Researcher: What surface of the target does the binder cover?

Modeller: A mostly helical face, with its adjoining loops, on a DNA-binding MarR family transcriptional regulator from Actinomycetes. The face is rich in arginine. Every structure and change in binding discussed here is a prediction, not a measurement.

Researcher: The target's sequence is: MSDSPATLRDLLMATTRTLRKRWHERIRPWELSPHEHRALRVIGNADEPARLGVVAKSLRIVPRSVTEVVDRLESRGLTERLPDPADRRAVCVQLTSDGRRLLTELDAARDADAAEVFTRLDAAERAELARLLRKLADGHDADGHDRESRDGNSVASANEGP

The starting design, an 88-residue minibinder, is: GKSKYEVEYELYGLADEIAERGDKVKDKNGNVDKNDKKLKKLLKKFVKVMKDNGLMEDEIISYVEAYLPENKDVYKALLKKYFKEAKK

Here is the predicted structure of the unmutated complex.
């Protein structure tokens, strides 16, 4: 039974949890909560200043929690609020220059951590793993649902926590 | 009390333990064993941390979506149950 589909699922989930745990430990010096980190990423990936409702939907957290997260980020100088040009009563949020720099540092830390984990595999093994994982992600296209799951590297990032 | 940062990391740590235990303990149908004593204790501790820090039942959805995406419907139901059972 060691290579059954159920065994493979368990191994993948365990690996994903290991990656998440390592990432959270690696980012502790920045003292960002999981919601704060996710918010910085959503806000930073937006092409335009994002409405708070859009941020809340992307994070799948209640509006009260989004307001609290953004307040904490703003108090640290990482985000700023501004009126929506199309509707002056709506509030949008964007990264400050400090917030952008911090997100760049977090991305570098996450990339370095991933490199450490995957050092156990040689280049050929990494290429084959990537091929297999893409094959699994593309299989969901047969159901017509998952073509854009390249949002943060499909299956491997599904539990990319926060 | 604890800062929001500290509370969220405490909840994240408990969620990691919950997920790990739930993956190991299965009922006869292959689902998370809802009656496992260690799992119950972890879920009740999660609720206690929430209540001790003034978090509300409607926030369970946010934490499960973020920290317990595998088996999220099971964990939402169990945490809501224990949240209602726990005294203020």
């Amino acid at each position: 039974m060691s290579d059954s589909p159920a065994t493979l699922r368990d191994l993948l989930m365990a690996t994903t949890r290991t990656l998440r745990k390592r990432w959270h430990e690696r980012i502790r010096p920045w003292e960002l909560s999981p919601h704060e980190h996710r918010a910085l990423r959503v806000i930073g990936n937006a092409d335009e200043p994002a409405r708070l409702g859009v941020v809340a939907k992307s994070l799948r957290i209640v509006p009260r929690s989004v307001t609290e997260v953004v307040d904490r980020l703003e108090s640290r100088g990482l985000t700023e609020r501004l009126p929506d040009p199309a509707d002056r009563r709506a509030v949008c949020v964007q990264l400050t220059s400090d917030g952008r720099r911090l997100l760049t540092e977090l991305d570098a830390a996450r990339d370095a951590d991933a490199a450490e984990v995957f050092t156990r595999l040689d280049a050929a093994e990494r290429a084959e793993l990537a091929r297999l994982l893409r094959k699994l992600a593309d299989g969901h296209d047969a159901d017509g649902h998952d073509r854009e799951s390249r949002d943060g590297n499909s299956v491997a990032s599904a539990n990319e926590g926060p | 009390g604890k800062s929001k940062y500290e509370v969220e990391y405490e909840l994240y740590g408990l969620a990691d333990e919950i997920a790990e235990r739930g993956d190991k303990v299965k009922d006869k149908n292959g689902n998370v064993d809802k009656n496992d004593k260690k799992l119950k204790k972890l879920l009740k501790k999660f609720v206690k941390v929430m209540k001790d820090n003034g978090l509300m039942e409607d926030e369970i959805i946010s934490y499960v979506e973020a920290y317990l995406p595998e088996n999220k419907d099971v964990y939402k139901a169990l945490l809501k149950k224990y949240f209602k059972e726990a005294k203020k």

Each trial is compared with the baseline, the best design so far. What does the binder substitution Tyr12→Leu do to the interaction?

Modeller: Nothing notable; the interaction is predicted to hold. Tyr12, in the binder's first helix, rests against the target's His24, and leucine does the same. That contact apparently needs no aromatic ring. The baseline stays.

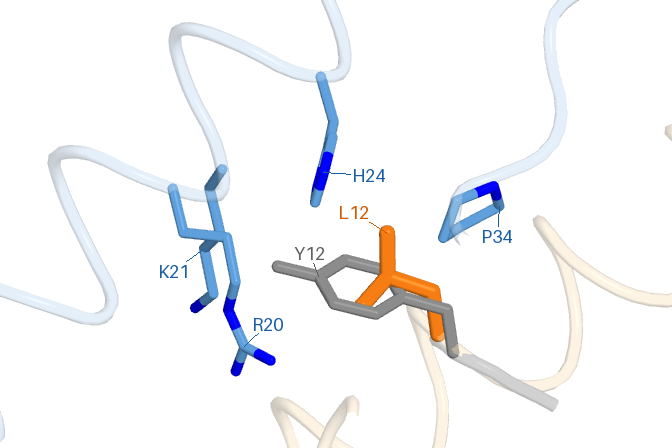
Tyr12→Leu near the target's His24 and Pro34, with the old side chain gray, the new one orange and target residues blue. In every panel, a dashed line is a polar contact in that particular model; the text goes by what most predictions agree on, which may be fewer bonds.

Researcher: How does Glu8→Leu alter the interaction?

Modeller: It is predicted to be diminished, so leucine is dropped. Glu8, also in the first helix, hydrogen-bonds to the target's Ser33 and His35 backbone and forms a salt bridge with its Arg72. Leucine's side chain can do none of this, which probably explains the loss, although the variant's placement is uncertain.

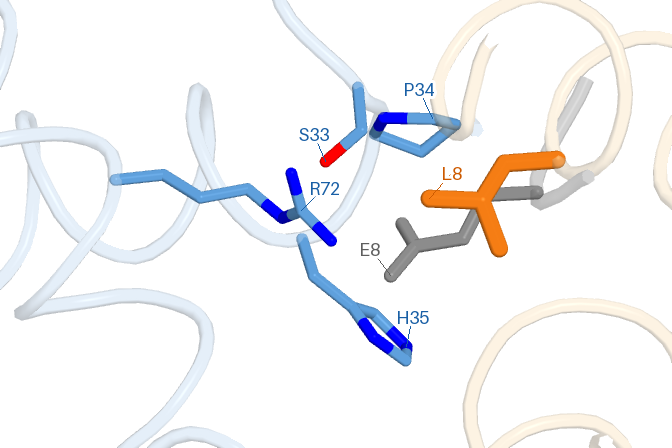
Glu8→Leu beside the target's Ser33, His35 and Arg72.

Researcher: Does Ser62→Leu make the association less stable?

Modeller: Yes, by prediction. Ser62, in the binder's third helix, lies against the target's Ile61 and hydrogen-bonds to the backbone of its Val62. Leucine adds bulk and lacks a polar group, and either could matter. No reliable complex emerges, and serine stays.

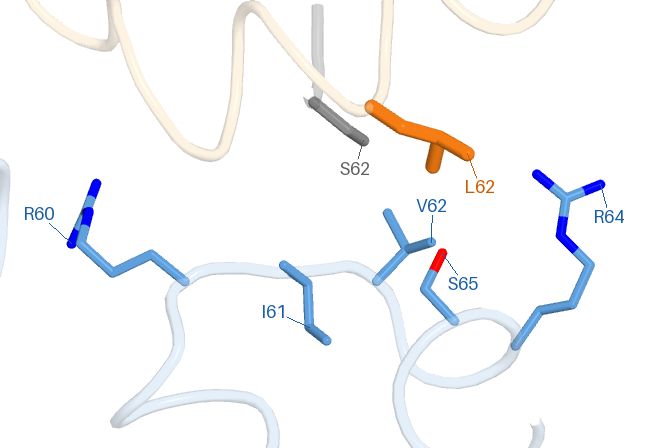
Ser62→Leu beside the target's Ile61 and Val62.

Researcher: What do Asp58→Pro and Ala66→Glu do together?

Modeller: They loosen the predicted interaction and are discarded. The binder's Asp58, in the third helix, forms a salt bridge with the target's Arg64; proline removes the charge and can disturb a helix. Ala66, in a binder loop, only grazes the target's His35 and Arg38. With two changes and a doubtful pose, neither can be singled out.

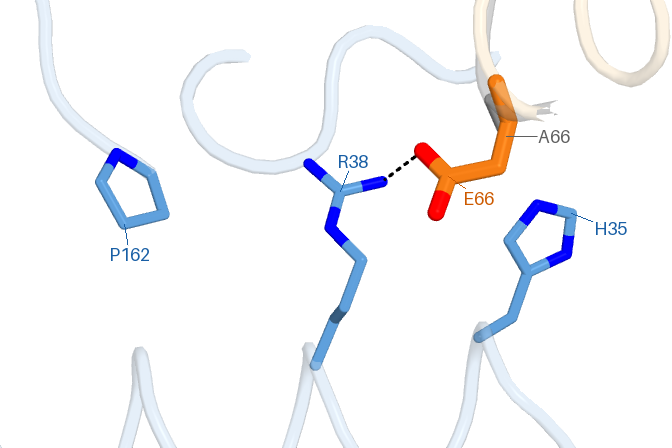
Ala66→Glu near the target's His35 and Arg38.

Researcher: How does Asp23→Ser affect the interaction?

Modeller: It leaves the predicted interaction about the same. Asp23, in the binder's first helix, pairs with the target's Arg17, which serine hardly reaches. That salt bridge seems dispensable, though new contacts from the binder's Tyr9 to the target's His24 and Arg28 may compensate. The baseline is unchanged.

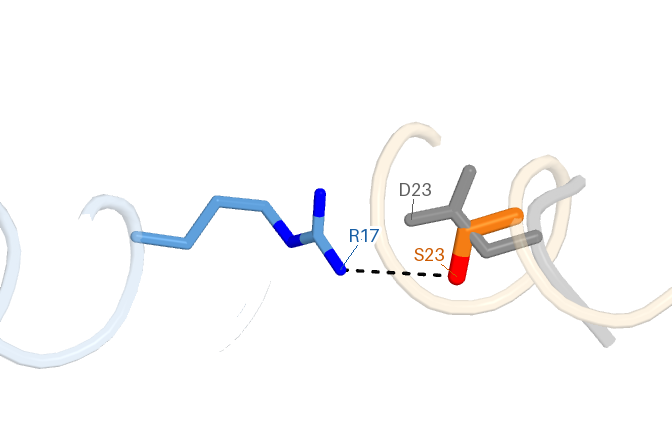
Asp23→Ser beside the target's Arg17.

Researcher: Is the association less stable with Tyr67→His?

Modeller: No, it is predicted to become more stable. This binder loop residue trades packing on the target's Pro34 for packing and a hydrogen bond with its Arg20, plausibly because a ring nitrogen can accept a bond from arginine. The binder's Glu8 also gains a hydrogen bond to the target's His35, so the benefit may be partly indirect. His67 enters the baseline.

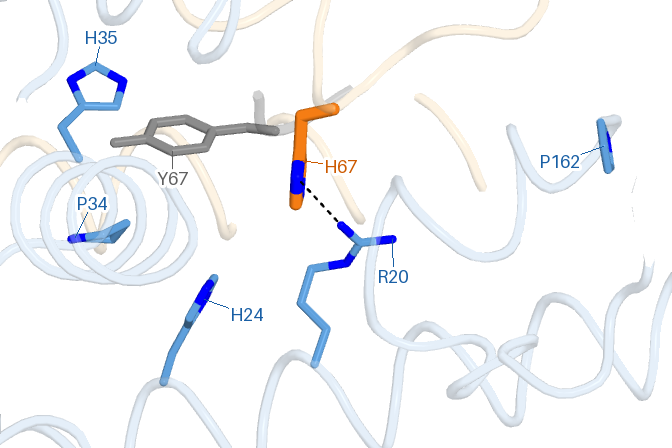
Tyr67→His near the target's Arg20 and Pro34.

Researcher: What does Ala19→Tyr do to the interaction?

Modeller: It loosens it greatly in the prediction. Ala19, in the binder's first helix, sits against the target's Arg17. A large ring may not fit where a methyl group did, but there is no trustworthy pose to confirm that. Alanine stays.

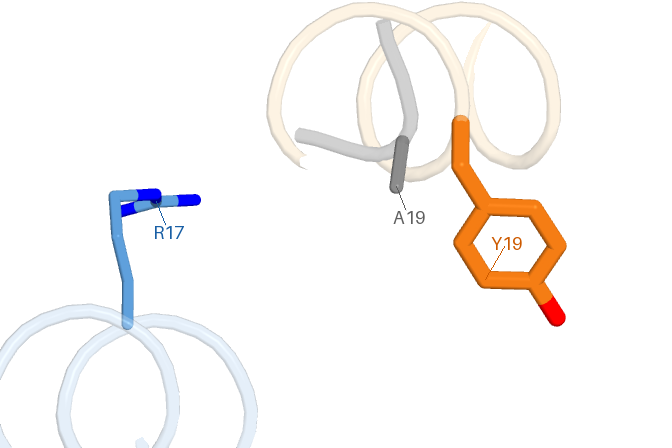
Ala19→Tyr beside the target's Arg17.

Researcher: How does Ser62→Tyr change the interaction?

Modeller: The computed interaction is diminished, and tyrosine is rejected. It has a hydroxyl, as serine does, but at the far end of a ring, probably too far out to keep the bond to the target's Val62 backbone. Where this variant sits is unclear.

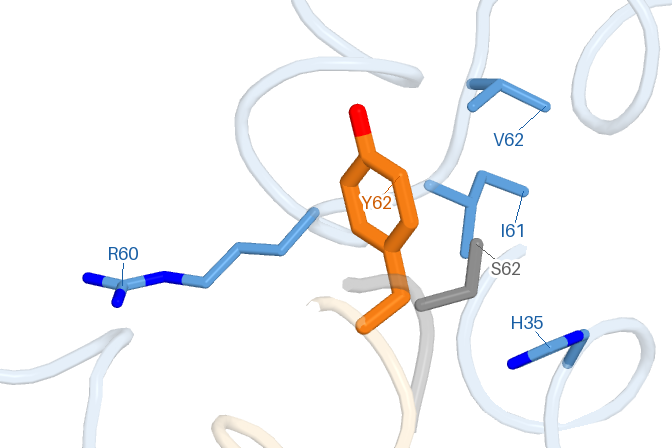
Ser62→Tyr near the target's His35, Ile61 and Val62.

Researcher: Do Glu8→Ile and Tyr63→Asp together destabilize the association?

Modeller: Yes, it is expected to be much less stable, and neither is kept. Isoleucine cannot reproduce Glu8's bonds to the target's Ser33, His35 and Arg72. Aspartate removes the ring that Tyr63, in the binder's third helix, lays against that same histidine. Both losses could contribute, but no dependable structure separates them.

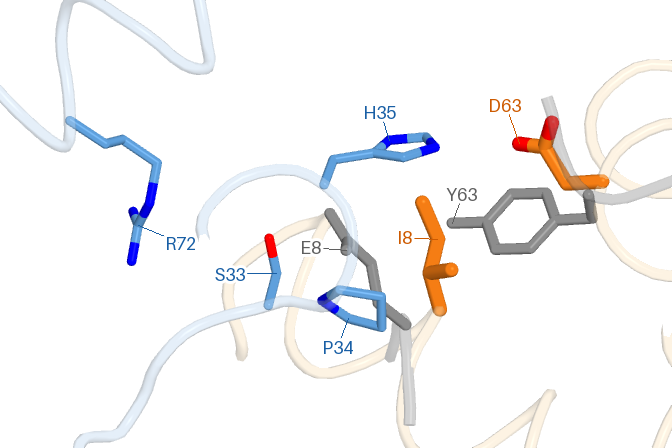
Glu8→Ile and Tyr63→Asp near the target's Ser33, His35 and Arg72.

Researcher: What does Ser62→Phe do to the interaction?

Modeller: It loosens the modelled interaction sharply, leaving the pose unresolved, so serine remains. Phenylalanine has no side-chain partner to offer the target's Val62 backbone. Together with leucine and tyrosine, it suggests that bulky, largely hydrophobic groups suit this spot poorly.

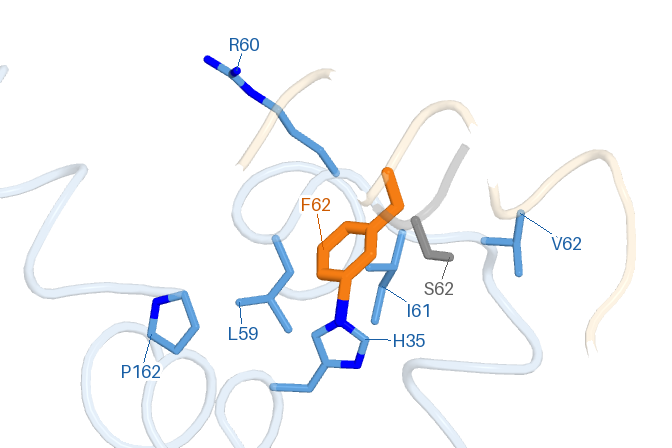
Ser62→Phe near the target's Arg60, Ile61 and Val62.

Researcher: How does Tyr5→Arg alter the interaction?

Modeller: It is predicted to be enhanced. In the binder's first helix, Tyr5 lies on the target's loop residues Glu31 and Ser33; arginine keeps both and adds Leu32 between them. Its long, flexible chain may follow the loop better. The target's Glu31 could also welcome the positive charge, though no salt bridge appears. Arg5 joins His67 in the baseline.

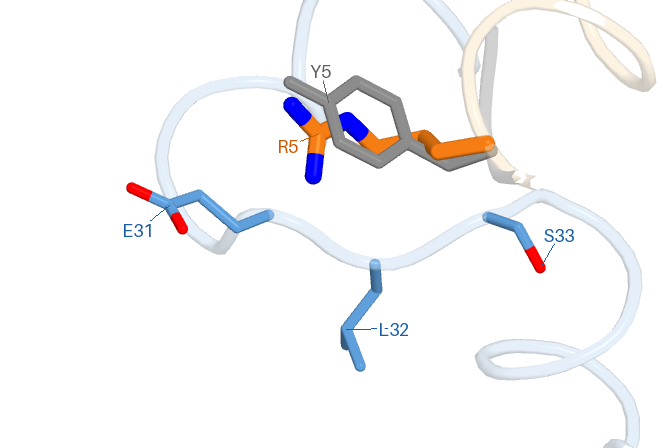
Tyr5→Arg beside the target's Glu31, Leu32 and Ser33.

Researcher: Does Tyr63→Thr make the association less stable?

Modeller: Yes, far less stable by prediction, so tyrosine stays. Threonine is probably too short to replace the ring against the target's His35. The variant cannot be placed with confidence, but this lone substitution suggests that the binder's Tyr63 matters in its own right.

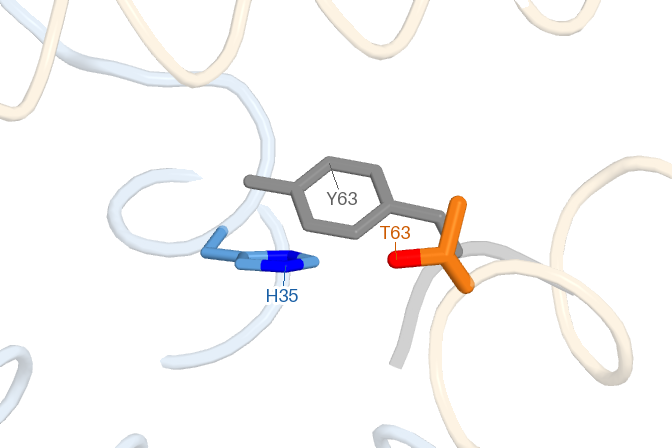
Tyr63→Thr beside the target's His35.

Researcher: What happens to the interaction with Glu8→Asn and Glu65→Asp?

Modeller: It is predicted to loosen greatly, and the pair is dropped. Asparagine is polar, but shorter than Glu8 and uncharged, so it cannot form the salt bridge to the target's Arg72. Aspartate shortens Glu65, a binder loop residue that packs against the target's Arg60 and makes a backbone hydrogen bond with it. The pose is unreliable, and the two effects cannot be separated.

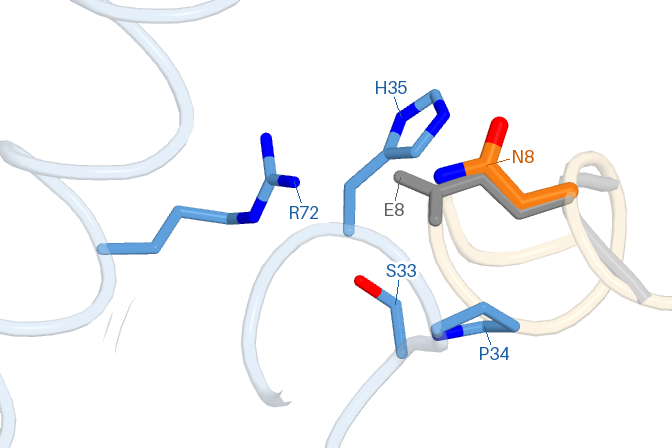
Glu8→Asn, laid onto the earlier design's pose, near the target's Ser33, His35 and Arg72.

Researcher: How does Glu65→Val alone affect the interaction?

Modeller: It leaves it essentially unaltered in the prediction. Valine still rests on the target's Arg60, though the backbone hydrogen bond goes. The binder's Glu59 also no longer sits near the target's like-charged Glu68, which may offset that. A negative charge at binder position 65 seems optional. The baseline stands.

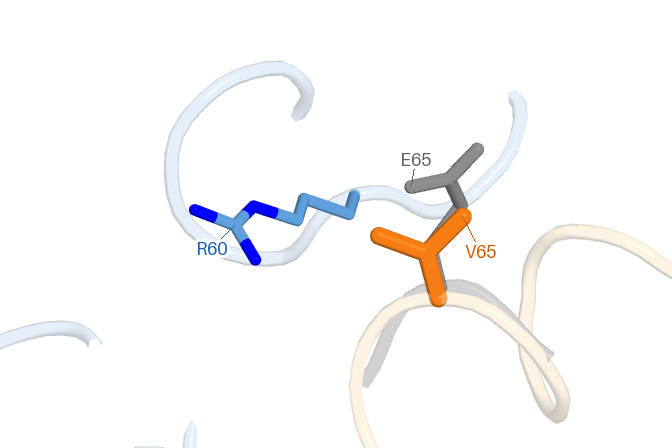
Glu65→Val beside the target's Arg60.

Researcher: Does the binder's Ile61→Val make the association less stable?

Modeller: No, predicted stability is about the same. This third-helix isoleucine only brushes the target's Arg60, and valine brushes its Arg60 and Val62. Removing one carbon at such a marginal contact presumably costs little. Isoleucine is retained.

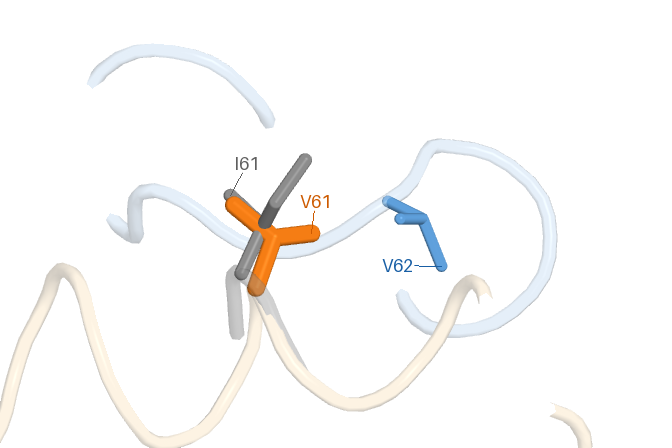
The binder's Ile61→Val beside the target's Val62.

Researcher: What does Ala66→Lys do to the interaction?

Modeller: It loosens the computed interaction markedly, so alanine stays. The binder's Ala66 lightly touches the target's Arg38, Leu59 and Glu160. Lysine might crowd them or be repelled by the arginine, though no convincing pose settles it. Since the pair containing glutamate here also fared poorly, size is a plausible common factor.

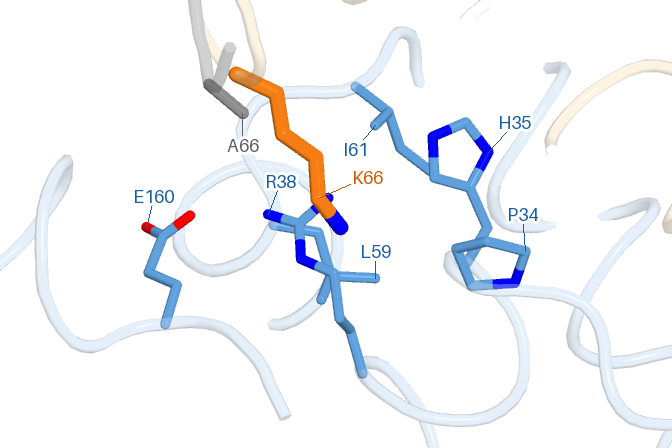
Ala66→Lys, laid onto the earlier design's pose, near the target's Arg38, Leu59 and Glu160.

Researcher: How do Tyr9→Asn and Met56→Ser alter the interaction?

Modeller: It is predicted to be diminished, and neither is carried forward. The binder's Tyr9, in the first helix, packs against the target's His24, Arg28 and Pro34 and bonds to its Leu32 backbone; asparagine makes only glancing contacts. In a binder loop, Ser56 gains a hydrogen bond to the target's Arg64, which methionine scarcely met. The binder's Glu8 also loses a bond to the target's His35, and its Glu65 stops packing on the target's Arg60. These losses seem to outweigh the gain, but neither substitution is isolated.

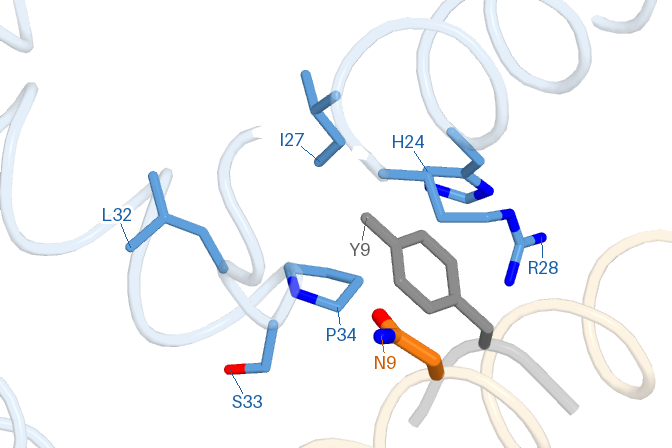
Tyr9→Asn near the target's His24, Arg28, Leu32 and Pro34.

Researcher: Do Tyr9→Ile and Ser62→Asn make the association less stable?

Modeller: No, it is predicted to become much more stable, and both enter the baseline. The binder's Ile9 keeps the packing on the target's His24 and Pro34 but gives up its Arg28 and Leu32. The binder's Asn62 preserves serine's contacts and adds a hydrogen bond to the target's Ser65, as a compact amide is well suited to do.

Elsewhere, the binder's Arg5 now reaches the target's Arg28 and His24 backbone, perhaps using room the tyrosine vacated. The binder's Asp16 gains a salt bridge with the target's Arg17, while its Lys4 loses one with the target's Glu68. The credit belongs to the pair, since neither substitution is tested alone.

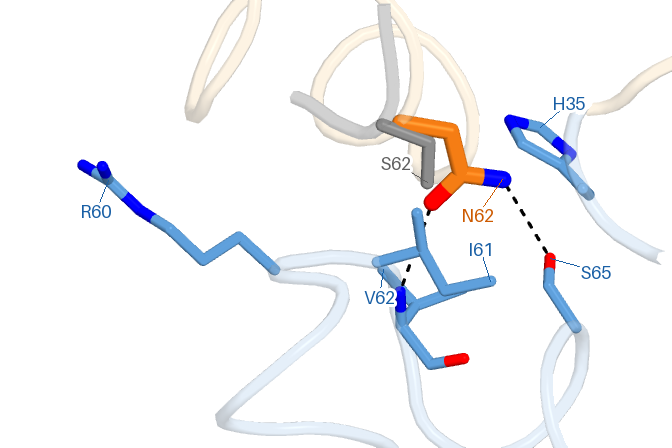
Ser62→Asn beside the target's Ile61, Val62 and Ser65.

Researcher: Which design is best overall?

Modeller: The one carrying Tyr5→Arg, Tyr9→Ile, Ser62→Asn and Tyr67→His. It is predicted to bind far better than the start, with a confidently modelled interface.

Its sequence is: GKSKREVEIELYGLADEIAERGDKVKDKNGNVDKNDKKLKKLLKKFVKVMKDNGLMEDEIINYVEAHLPENKDVYKALLKKYFKEAKK

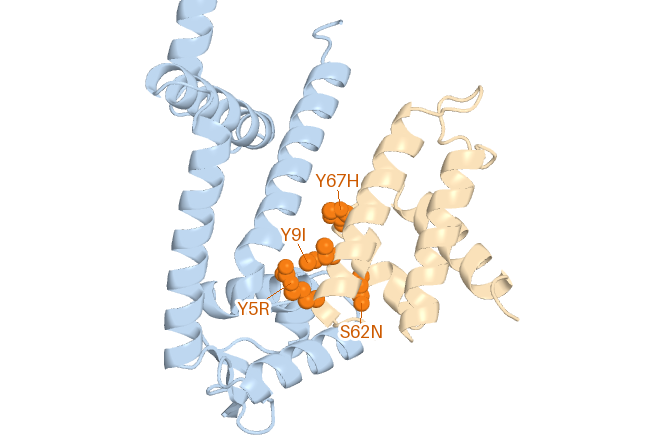
The whole final complex, with the target pale blue, the binder pale orange and side chains that differ from the start as orange spheres.

Researcher: What does this target want from a binder?

Modeller: Around the target's His35, the predictions favor glutamate at binder position 8, also reaching the target's Ser33 and Arg72, and a tyrosine ring at binder position 63. Along the neighbouring target loop they favor arginine at binder position 5, and against the target's His24 and Pro34, hydrophobic packing from position 9. Binder position 62 seems to need a compact polar side chain for the target's Val62 backbone, with asparagine also reaching its Ser65. Histidine at binder position 67 suits the target's Arg20.

Acidic binder residues such as Asp16 and Asp58 complement the target's arginines, although not every salt bridge appears essential. Binder positions 12, 23, 61 and 65 tolerate the single substitutions described. The predictions argue against replacing the binder's Glu8, shrinking its Tyr63, putting bulky hydrophobic groups at its position 62, or placing large side chains where its Ala19 and Ala66 sit.